Substitutions in a nanobody designed against a DUF6922 protein

Our target is a bacterial DUF6922 domain-containing protein, with this sequence: MKILNIFKTKKKTLPEYFKTVLWSYDFDKIDPAKDKKTIIINAINYGDLRHWKWLNEFYGKNTVAEVLKKSPGTEIRPRVRNLVSILFSINNFNYEYRSFN

Our binder starts as this nanobody, numbered sequentially along its chain: EVQLVESGGGLVQPGGSLRLSCAASGFTFDFYVMSWVRQAPGKGLEWIGRILVDGSTDYNPSLQSLVTISRDNSKNTLYLQMNSLRAEDTATYYCARLDLFDGGMVYWGQGTTVTVSS

Backbone model:
């Protein structure tokens, strides 16, 4: 199976339109591999559908969902939770537990 | 190519009503679940609801008393009826085909802007 070889064309940089959701960071030093949680959380909370699409294409649905499930519920703004649940198949947010779950 | 074009936005007074339209082309509209999503200035994306192939609807509980989604498959058109509008409903409204991330997130339009202001 030769699908999913995205690493062959993978770049260490984000598309320029991520600047709007990472305004407090040095964009040129952001590393998609090392800064995965920050990128995902900011794009989900403040980004548009282009950001969300890129997350799915680059990290994959399961990786994005794992990060979002493990984040404290307070890091995911209420406004985006329904769409996150639908697009990433998340049924139980950590927020409902308000603990580490 | 898939195209979604929203229209019907504009300035409306608090308490008013507005109907948005979304013209779809480039795919077999009847076969797809269609959604509405909005984004207020400086806020994240908020899912409004969807209409399934069989015509049943599913809404964001926070908005369900204010919105009604319908479709006219003969015109390839999706509709969003909004009532009792408030300033907080000021946003850009997008029609979307959300494919559950099966190879890509979706197709969405440029949006139509609704401003609720006295």
């Amino acid at each position: 199976m030769k699908i999913l070889n995205i690493f062959k064309t993978k770049k260490k940089t984000l598309p320029e339109y991520f600047k709007t959701v990472l305004w407090s960071y040095d964009f040129d030093k952001i590393d998609p591999a090392k800064d995965k949680k920050t990128i995902i959380i900011n794009a989900i909370n403040y980004g548009d559908l282009r950001h969300w699409k890129w997350l799915n294409e680059f990290y994959g649905k399961n990786t994005v969902a794992e990060v979002l499930k493990k984040s404290p519920g307070t890091e995911i703004r209420p406004r985006v939770r329904n769409l996150v649940s639908i697009l990433f198949s998340i049924n139980n947010f950590n927020y409902e537990y308000r603990s580490f779950n | 190519e898939v195209q979604l074009v929203e229209s019907g936005g504009g300035l409306v007074q608090p308490g008013g009503s507005l109907r948005l339209s979304c013209a779809a082309s480039g795919f077999t509209f009847d076969f797809y679940v269609m959604s509405w999503v909005r984004q207020a200035p400086g806020k994240g994306l908020e899912w409004i609801g969807r209409i399934l192939v069989d015509g049943s609807t599913d809404y964001n509980p926070s908005l369900q008393s204010l919105v009604t989604i319908s479709r006219d498959n003969s015109k390839n058109t999706l509709y969003l009826q909004m009532n009792s509008l408030r300033a907080e409903d000021t946003a850009t409204y997008y029609c979307a085909r959300l494919d559950l991330f099966d190879g890509g997130m979706v197709y969405w339009g440029q949006g139509t802007t609704v401003t609720v202001s006295s």

Every structure here is computed, and every effect rests on a prediction of the interface rather than a measurement.

1. We begin by modelling valine in place of Leu98, in the binder's CDR3 loop, and it appears to impair binding severely. Leucine rests against Leu87 on a target helix, whereas the mutant has no reliable placement on the target. Valine is also hydrophobic, but it is shorter and may not reach. The starting design remains our incumbent, the best so far.

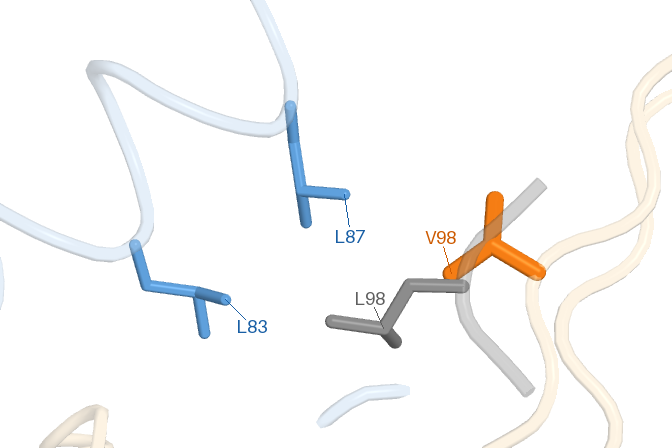
Valine (orange) in place of Leu98 (gray), laid onto the earlier design's pose, with target Leu83 and Leu87 in blue. Only one of the repeated predictions is pictured each time, with dashes for its possible hydrogen bonds; the description keeps to bonds found in a majority of the models.

2. With aspartate in place of Leu98, the predicted interface is worse than the incumbent's. We cannot say where this mutant sits, but a charged carboxylate is a poor partner for the target's Leu87, and burying it would probably carry a cost in stripping away water. We keep leucine.

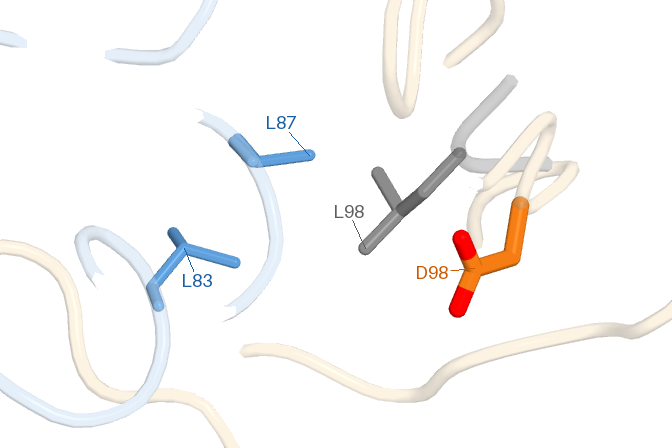
Aspartate in place of Leu98, laid onto the earlier pose, with target Leu83 and Leu87.

3. Binding with tyrosine in place of Leu98 is predicted to be greatly impaired. Again no dependable arrangement emerges. A large ring tipped with a hydroxyl may fit badly where leucine meets the target's Leu87, and the incumbent stays.

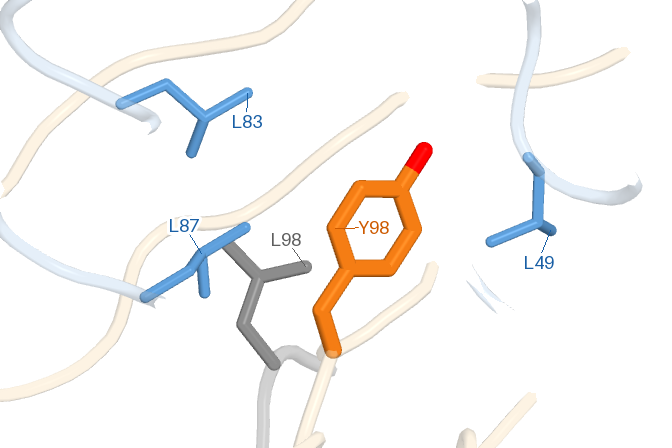
Tyrosine in place of Leu98, with target Leu49, Leu83 and Leu87.

4. For predicted binding, tyrosine in place of Phe101, further along CDR3, is very harmful. The phenylalanine has no consistent contact with the target, yet adding one hydroxyl leaves the binder's position uncertain. The contacts do not explain this result, and we drop the substitution.

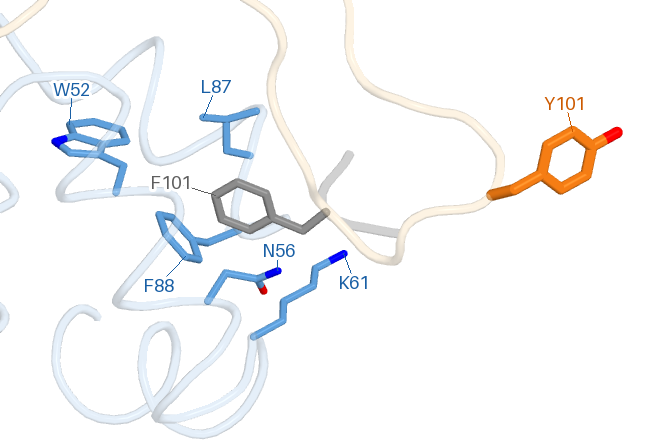
Tyrosine in place of Phe101, laid onto the earlier pose, with target Trp52, Asn56, Lys61, Leu87 and Phe88.

5. Once we have aspartate in place of Met34, in CDR1, affinity is expected to be much higher. Neither side chain makes lasting contact with the target, so the effect is presumably indirect. In this mutant the binder's Phe101 lies against target Asn56, Leu87 and Phe88, which suggests that the new charge may alter how CDR3 sits. This mutant becomes the incumbent, and we carry Asp34 forward.

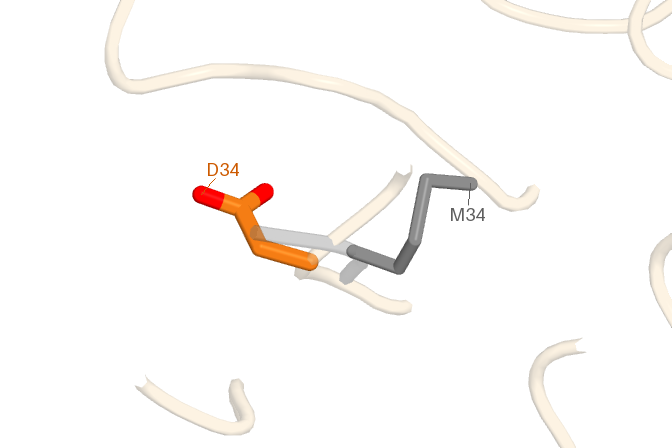
Aspartate in place of Met34, with no target residue near enough to draw.

6. Here we model glutamine in place of Phe101, and it appears to weaken binding sharply. The incumbent's ring covers the target's Asn56, Leu87 and Phe88, a largely hydrophobic patch, while the mutant cannot be placed with confidence. A polar amide is probably a poor replacement on that surface, so phenylalanine stays.

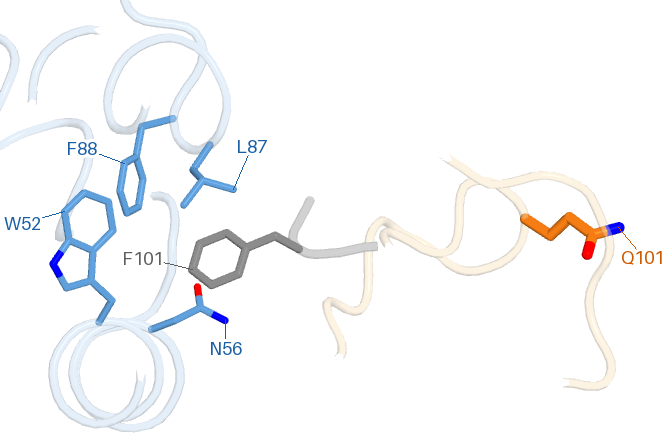
Glutamine in place of Phe101, laid onto the earlier pose, with target Trp52, Asn56, Leu87 and Phe88.

7. With valine in place of Leu98, now alongside Asp34, the predicted interface is far worse than the incumbent's. Leucine still meets the target's Leu87 in this background, and shortening it again leaves the complex unresolved. Whatever Asp34 contributes, it does not seem to make up for the shorter reach.

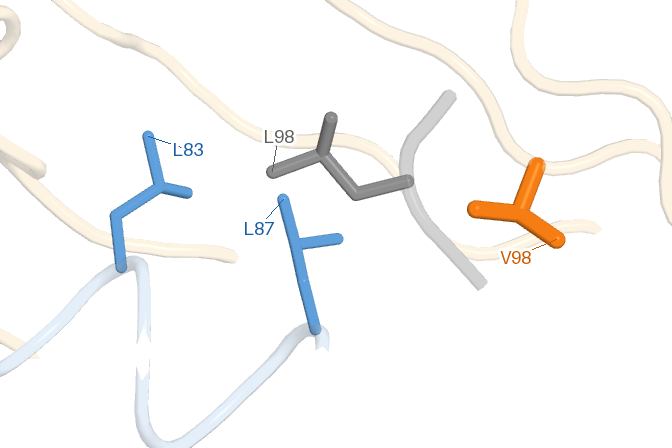
Valine in place of Leu98, laid onto the earlier pose, with target Leu83 and Leu87.

8. Binding with tyrosine in place of Leu98, also alongside Asp34, is computed to be badly impaired. The contact with target Leu87 gives way to an uncertain placement. Since a smaller and a larger side chain both fare poorly, we can infer that shape matters here, and we keep leucine.

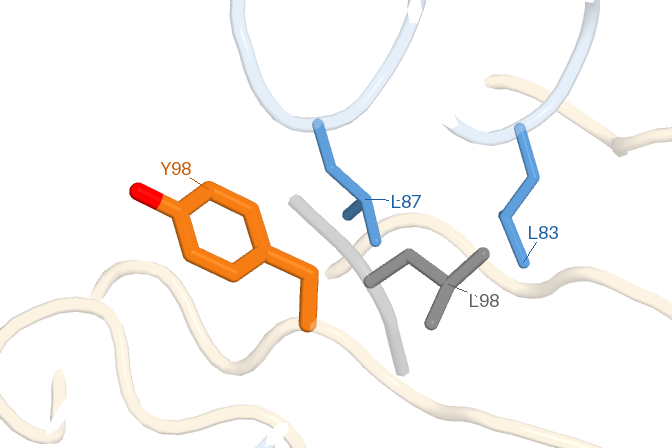
Tyrosine in place of Leu98, laid onto the earlier pose, with target Leu83 and Leu87.

9. For modelled binding, tyrosine in place of Phe101 on the Asp34 incumbent is very damaging. The mutant gives no trustworthy structure to inspect. Its hydroxyl might be awkward where phenylalanine meets target Asn56, Leu87 and Phe88, but the same substitution also hurts the starting design, which lacks those contacts, so that is at most a partial explanation. The incumbent stands.

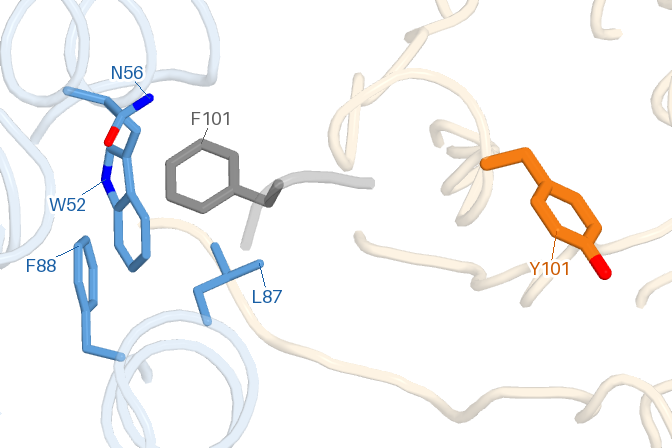
Tyrosine in place of Phe101, laid onto the earlier pose, with target Trp52, Asn56, Leu87 and Phe88.

10. Once we put histidine in place of Leu98, predicted affinity is much lower. Leucine offers the target's Leu87 a purely hydrocarbon surface, whereas histidine brings a flat, polar ring. That mismatch is a plausible cause, although the mutant's binding mode is too uncertain to show it. We set this one aside.

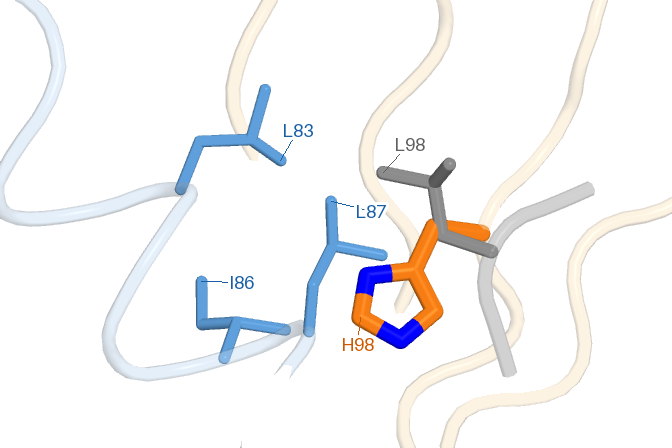
Histidine in place of Leu98, with target Leu83, Ile86 and Leu87.

11. What we model next is valine in place of Phe101, and it appears to impair binding heavily. No convincing complex is predicted. Valine is hydrophobic, but probably too small to span target Asn56, Leu87 and Phe88 as the ring does, and the incumbent is unchanged.

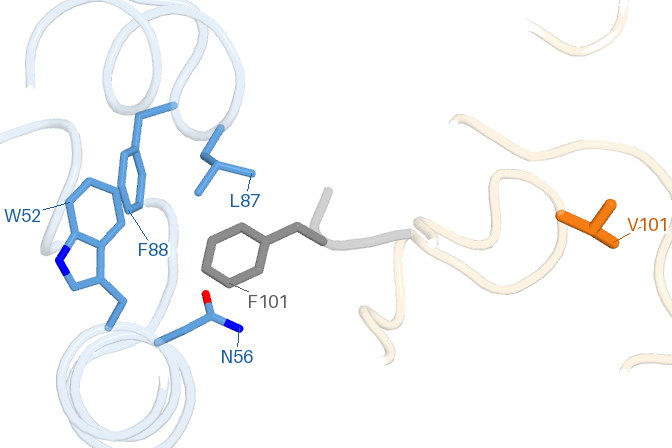
Valine in place of Phe101, laid onto the earlier pose, with target Trp52, Asn56, Leu87 and Phe88.

12. With glutamate in place of Val106, in CDR3, the predicted interface is better than the incumbent's. Valine only grazes the target's Lys53, and glutamate holds no steady contact, so we cannot credit a salt bridge. The changes come elsewhere. The binder's Val37, Leu98 and Met105 gain packing against target Leu83, Ile86 and Trp52, respectively. Meanwhile its Gly44 loses a backbone hydrogen bond to target Asn45, its Leu45 leaves target Leu49, and its Trp108 leaves target Lys53. The binder seems to settle differently on the helices, with a net benefit. The new incumbent carries both Asp34 and Glu106.

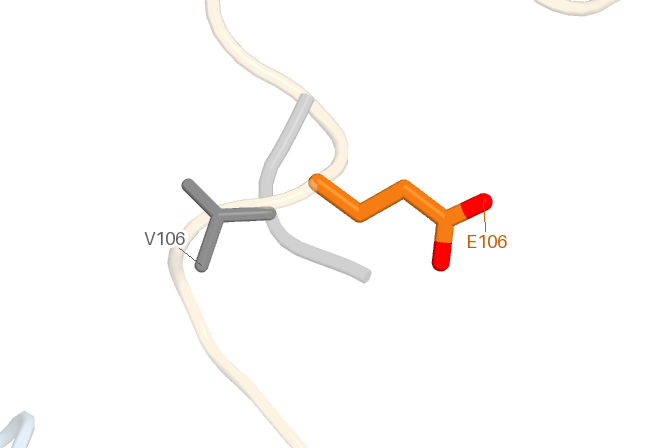
Glutamate in place of Val106, with no target residue near enough to draw.

13. Binding with tyrosine in place of Met105, next door in CDR3, is predicted to be severely impaired. Methionine nestles among target Trp52, Lys53, Asn56, Leu87 and Phe88, bridging two helical stretches, and the mutant finds no clear seat. A flexible chain can probably adapt to that space in a way a rigid ring cannot. We retain methionine.

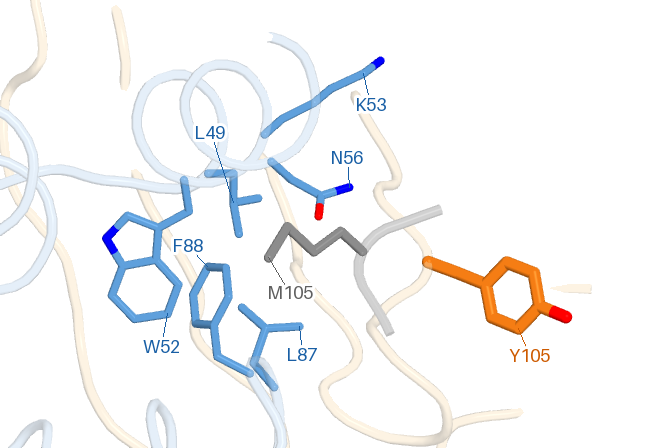
Tyrosine in place of Met105, with target Leu49, Trp52, Lys53, Asn56, Leu87 and Phe88.

14. For predicted binding, isoleucine in place of Gly104, in CDR3, is harmful. Glycine just brushes the target's Leu87, and isoleucine packs against it, but the binder's Met105 loses its hold on target Asn56, Leu87 and Phe88. The added bulk seems to displace a more valuable neighbour, so glycine stays.

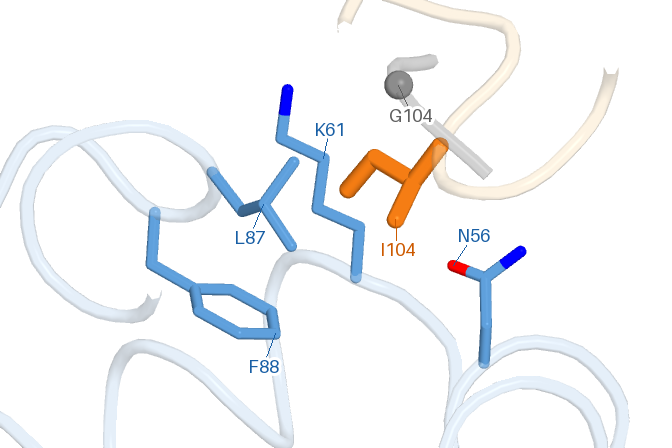
Isoleucine in place of Gly104, with target Asn56, Lys61, Leu87 and Phe88.

15. Once we have lysine in place of Met105, affinity is expected to be far lower. The mutant has no well-defined position on the target. Lysine is long and flexible like methionine, but it would bring a positive charge among target Trp52, Leu87 and Phe88 and close to target Lys53, which is probably unfavorable on both counts. We keep the incumbent.

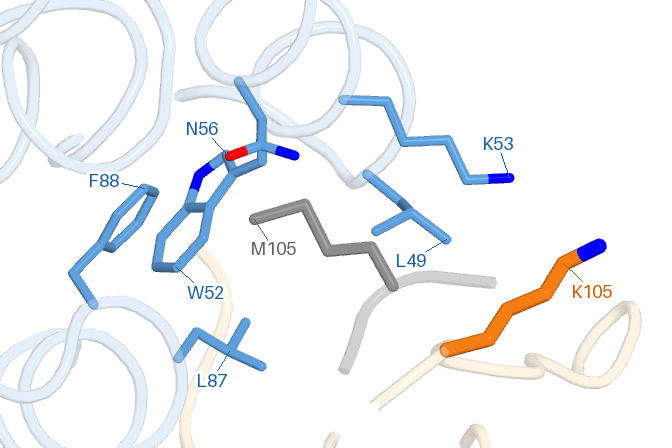
Lysine in place of Met105, laid onto the earlier pose, with target Leu49, Trp52, Lys53, Asn56, Leu87 and Phe88.

16. With phenylalanine in place of Leu98, the modelled interface is worse than the incumbent's. Leucine now sits against the target's Ile86, while the ring meets target Leu83 and Leu87 instead. The binder's Leu45 and Tyr94 both pick up target Leu49, but its Met105 lets go of target Asn56 and Phe88. The new packing apparently does not repay what is lost, and leucine stays.

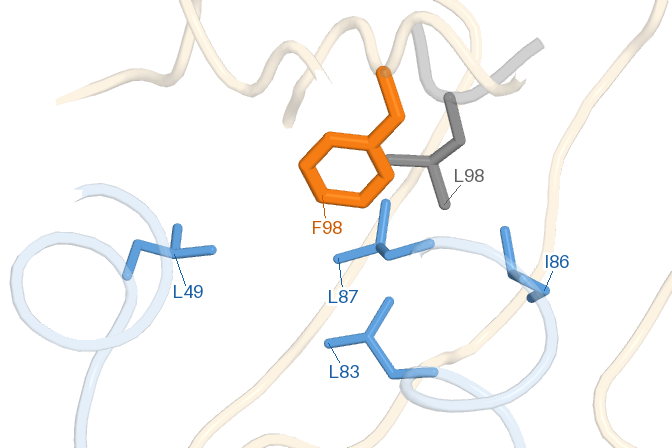
Phenylalanine in place of Leu98, with target Leu49, Leu83, Ile86 and Leu87.

17. We now model valine in place of Leu98 with both Asp34 and Glu106 present, and it appears to impair binding greatly. This time we can read the contacts. Valine loses target Ile86 and finds no regular partner, and the binder's Met105 slips from target Asn56 and Phe88. That supports the idea that valine is too short here, and we leave the incumbent as it is.

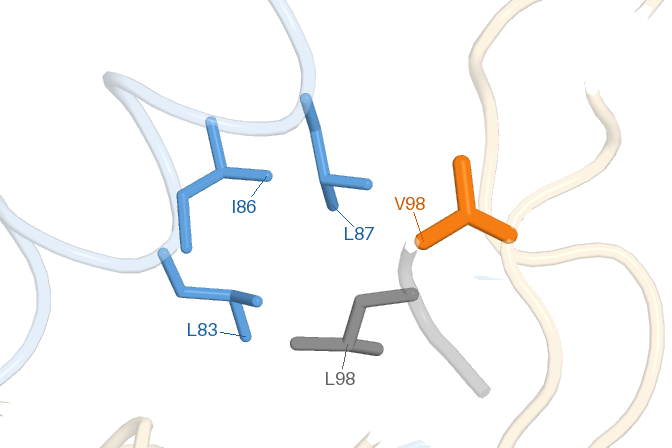
Valine in place of Leu98, with target Leu83, Ile86 and Leu87.

18. Binding with glutamine in place of Phe101, in this same background, is predicted to be roughly preserved. Phenylalanine no longer engages the target consistently, and glutamine does not engage it either. The binder's Lys43 also moves away from the like-charged target Arg77, with no evident benefit. The same substitution is very costly before Glu106 arrives, plausibly because the ring is then part of the interface. With no clear gain, we keep Phe101.

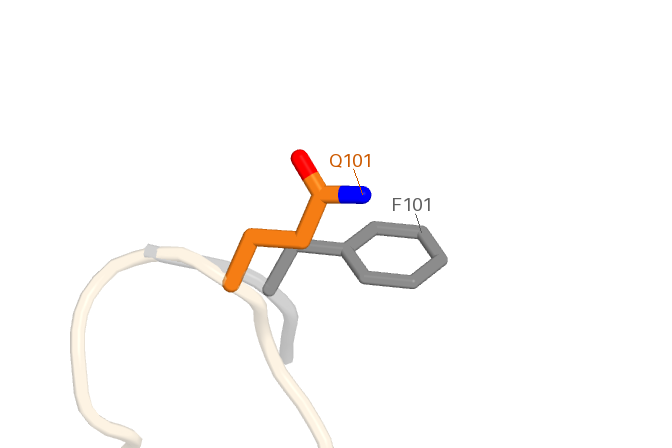
Glutamine in place of Phe101, with no target residue near enough to draw.

19. For computed binding, histidine in place of Gly104 is detrimental. A glancing contact with target Leu87 is exchanged for one with target Asn56. The binder's Leu45 and Tyr94 gain target Leu49, but its Met105 again loses target Asn56 and Phe88. As with isoleucine, a side chain here seems to disturb the methionine, perhaps by crowding it or restricting the loop's backbone. Glycine stays.

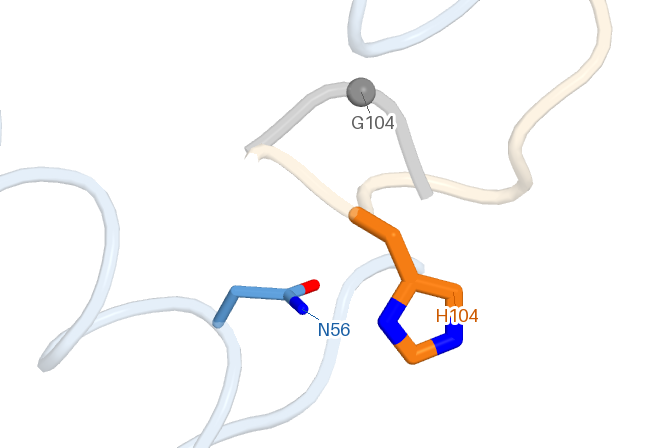
Histidine in place of Gly104, with the old binder laid onto the new pose and target Asn56 drawn.

Our best design overall has aspartate in place of Met34 and glutamate in place of Val106, and it is predicted to bind far better than the start, with a confidently modelled interface. Here is its sequence: EVQLVESGGGLVQPGGSLRLSCAASGFTFDFYVDSWVRQAPGKGLEWIGRILVDGSTDYNPSLQSLVTISRDNSKNTLYLQMNSLRAEDTATYYCARLDLFDGGMEYWGQGTTVTVSS

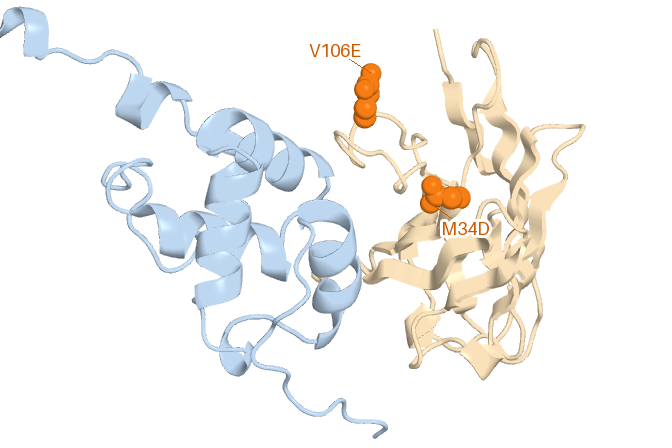
The whole final complex, with the target pale blue, the binder pale orange, and the substituted Asp34 and Glu106 side chains as orange spheres.

So what does this target want from a binder? The predictions favor hydrophobic cover for its helices, much of it from the nanobody's framework. Binder Val37 meets target Leu83, binder Leu45 meets target Asp48, Trp52 and Leu83, binder Trp47 lies on target Asn82, Leu83 and Ile86, and binder Trp108 covers target Leu49. On the polar side, the binder's Gln39 hydrogen bonds to the backbone of target Gly47, and its Glu46 forms a salt bridge with target Arg79. No mutant tests these framework positions, so we infer their value from contacts alone.

In CDR3, the predictions favor leucine at 98, over every shorter, aromatic or charged alternative tried. They favor a flexible, uncharged methionine at 105, reaching target Trp52, Lys53, Asn56, Leu87 and Phe88, with glycine at 104 beside it. They also favor Asp34 and Glu106, which seem to help indirectly. Phenylalanine is the safe choice at 101, where glutamine is tolerated only in the design that has Glu106. And they steer us away from tyrosine or lysine at 105, and from extra bulk at 98 or 104, where new contacts come at the expense of the methionine's packing.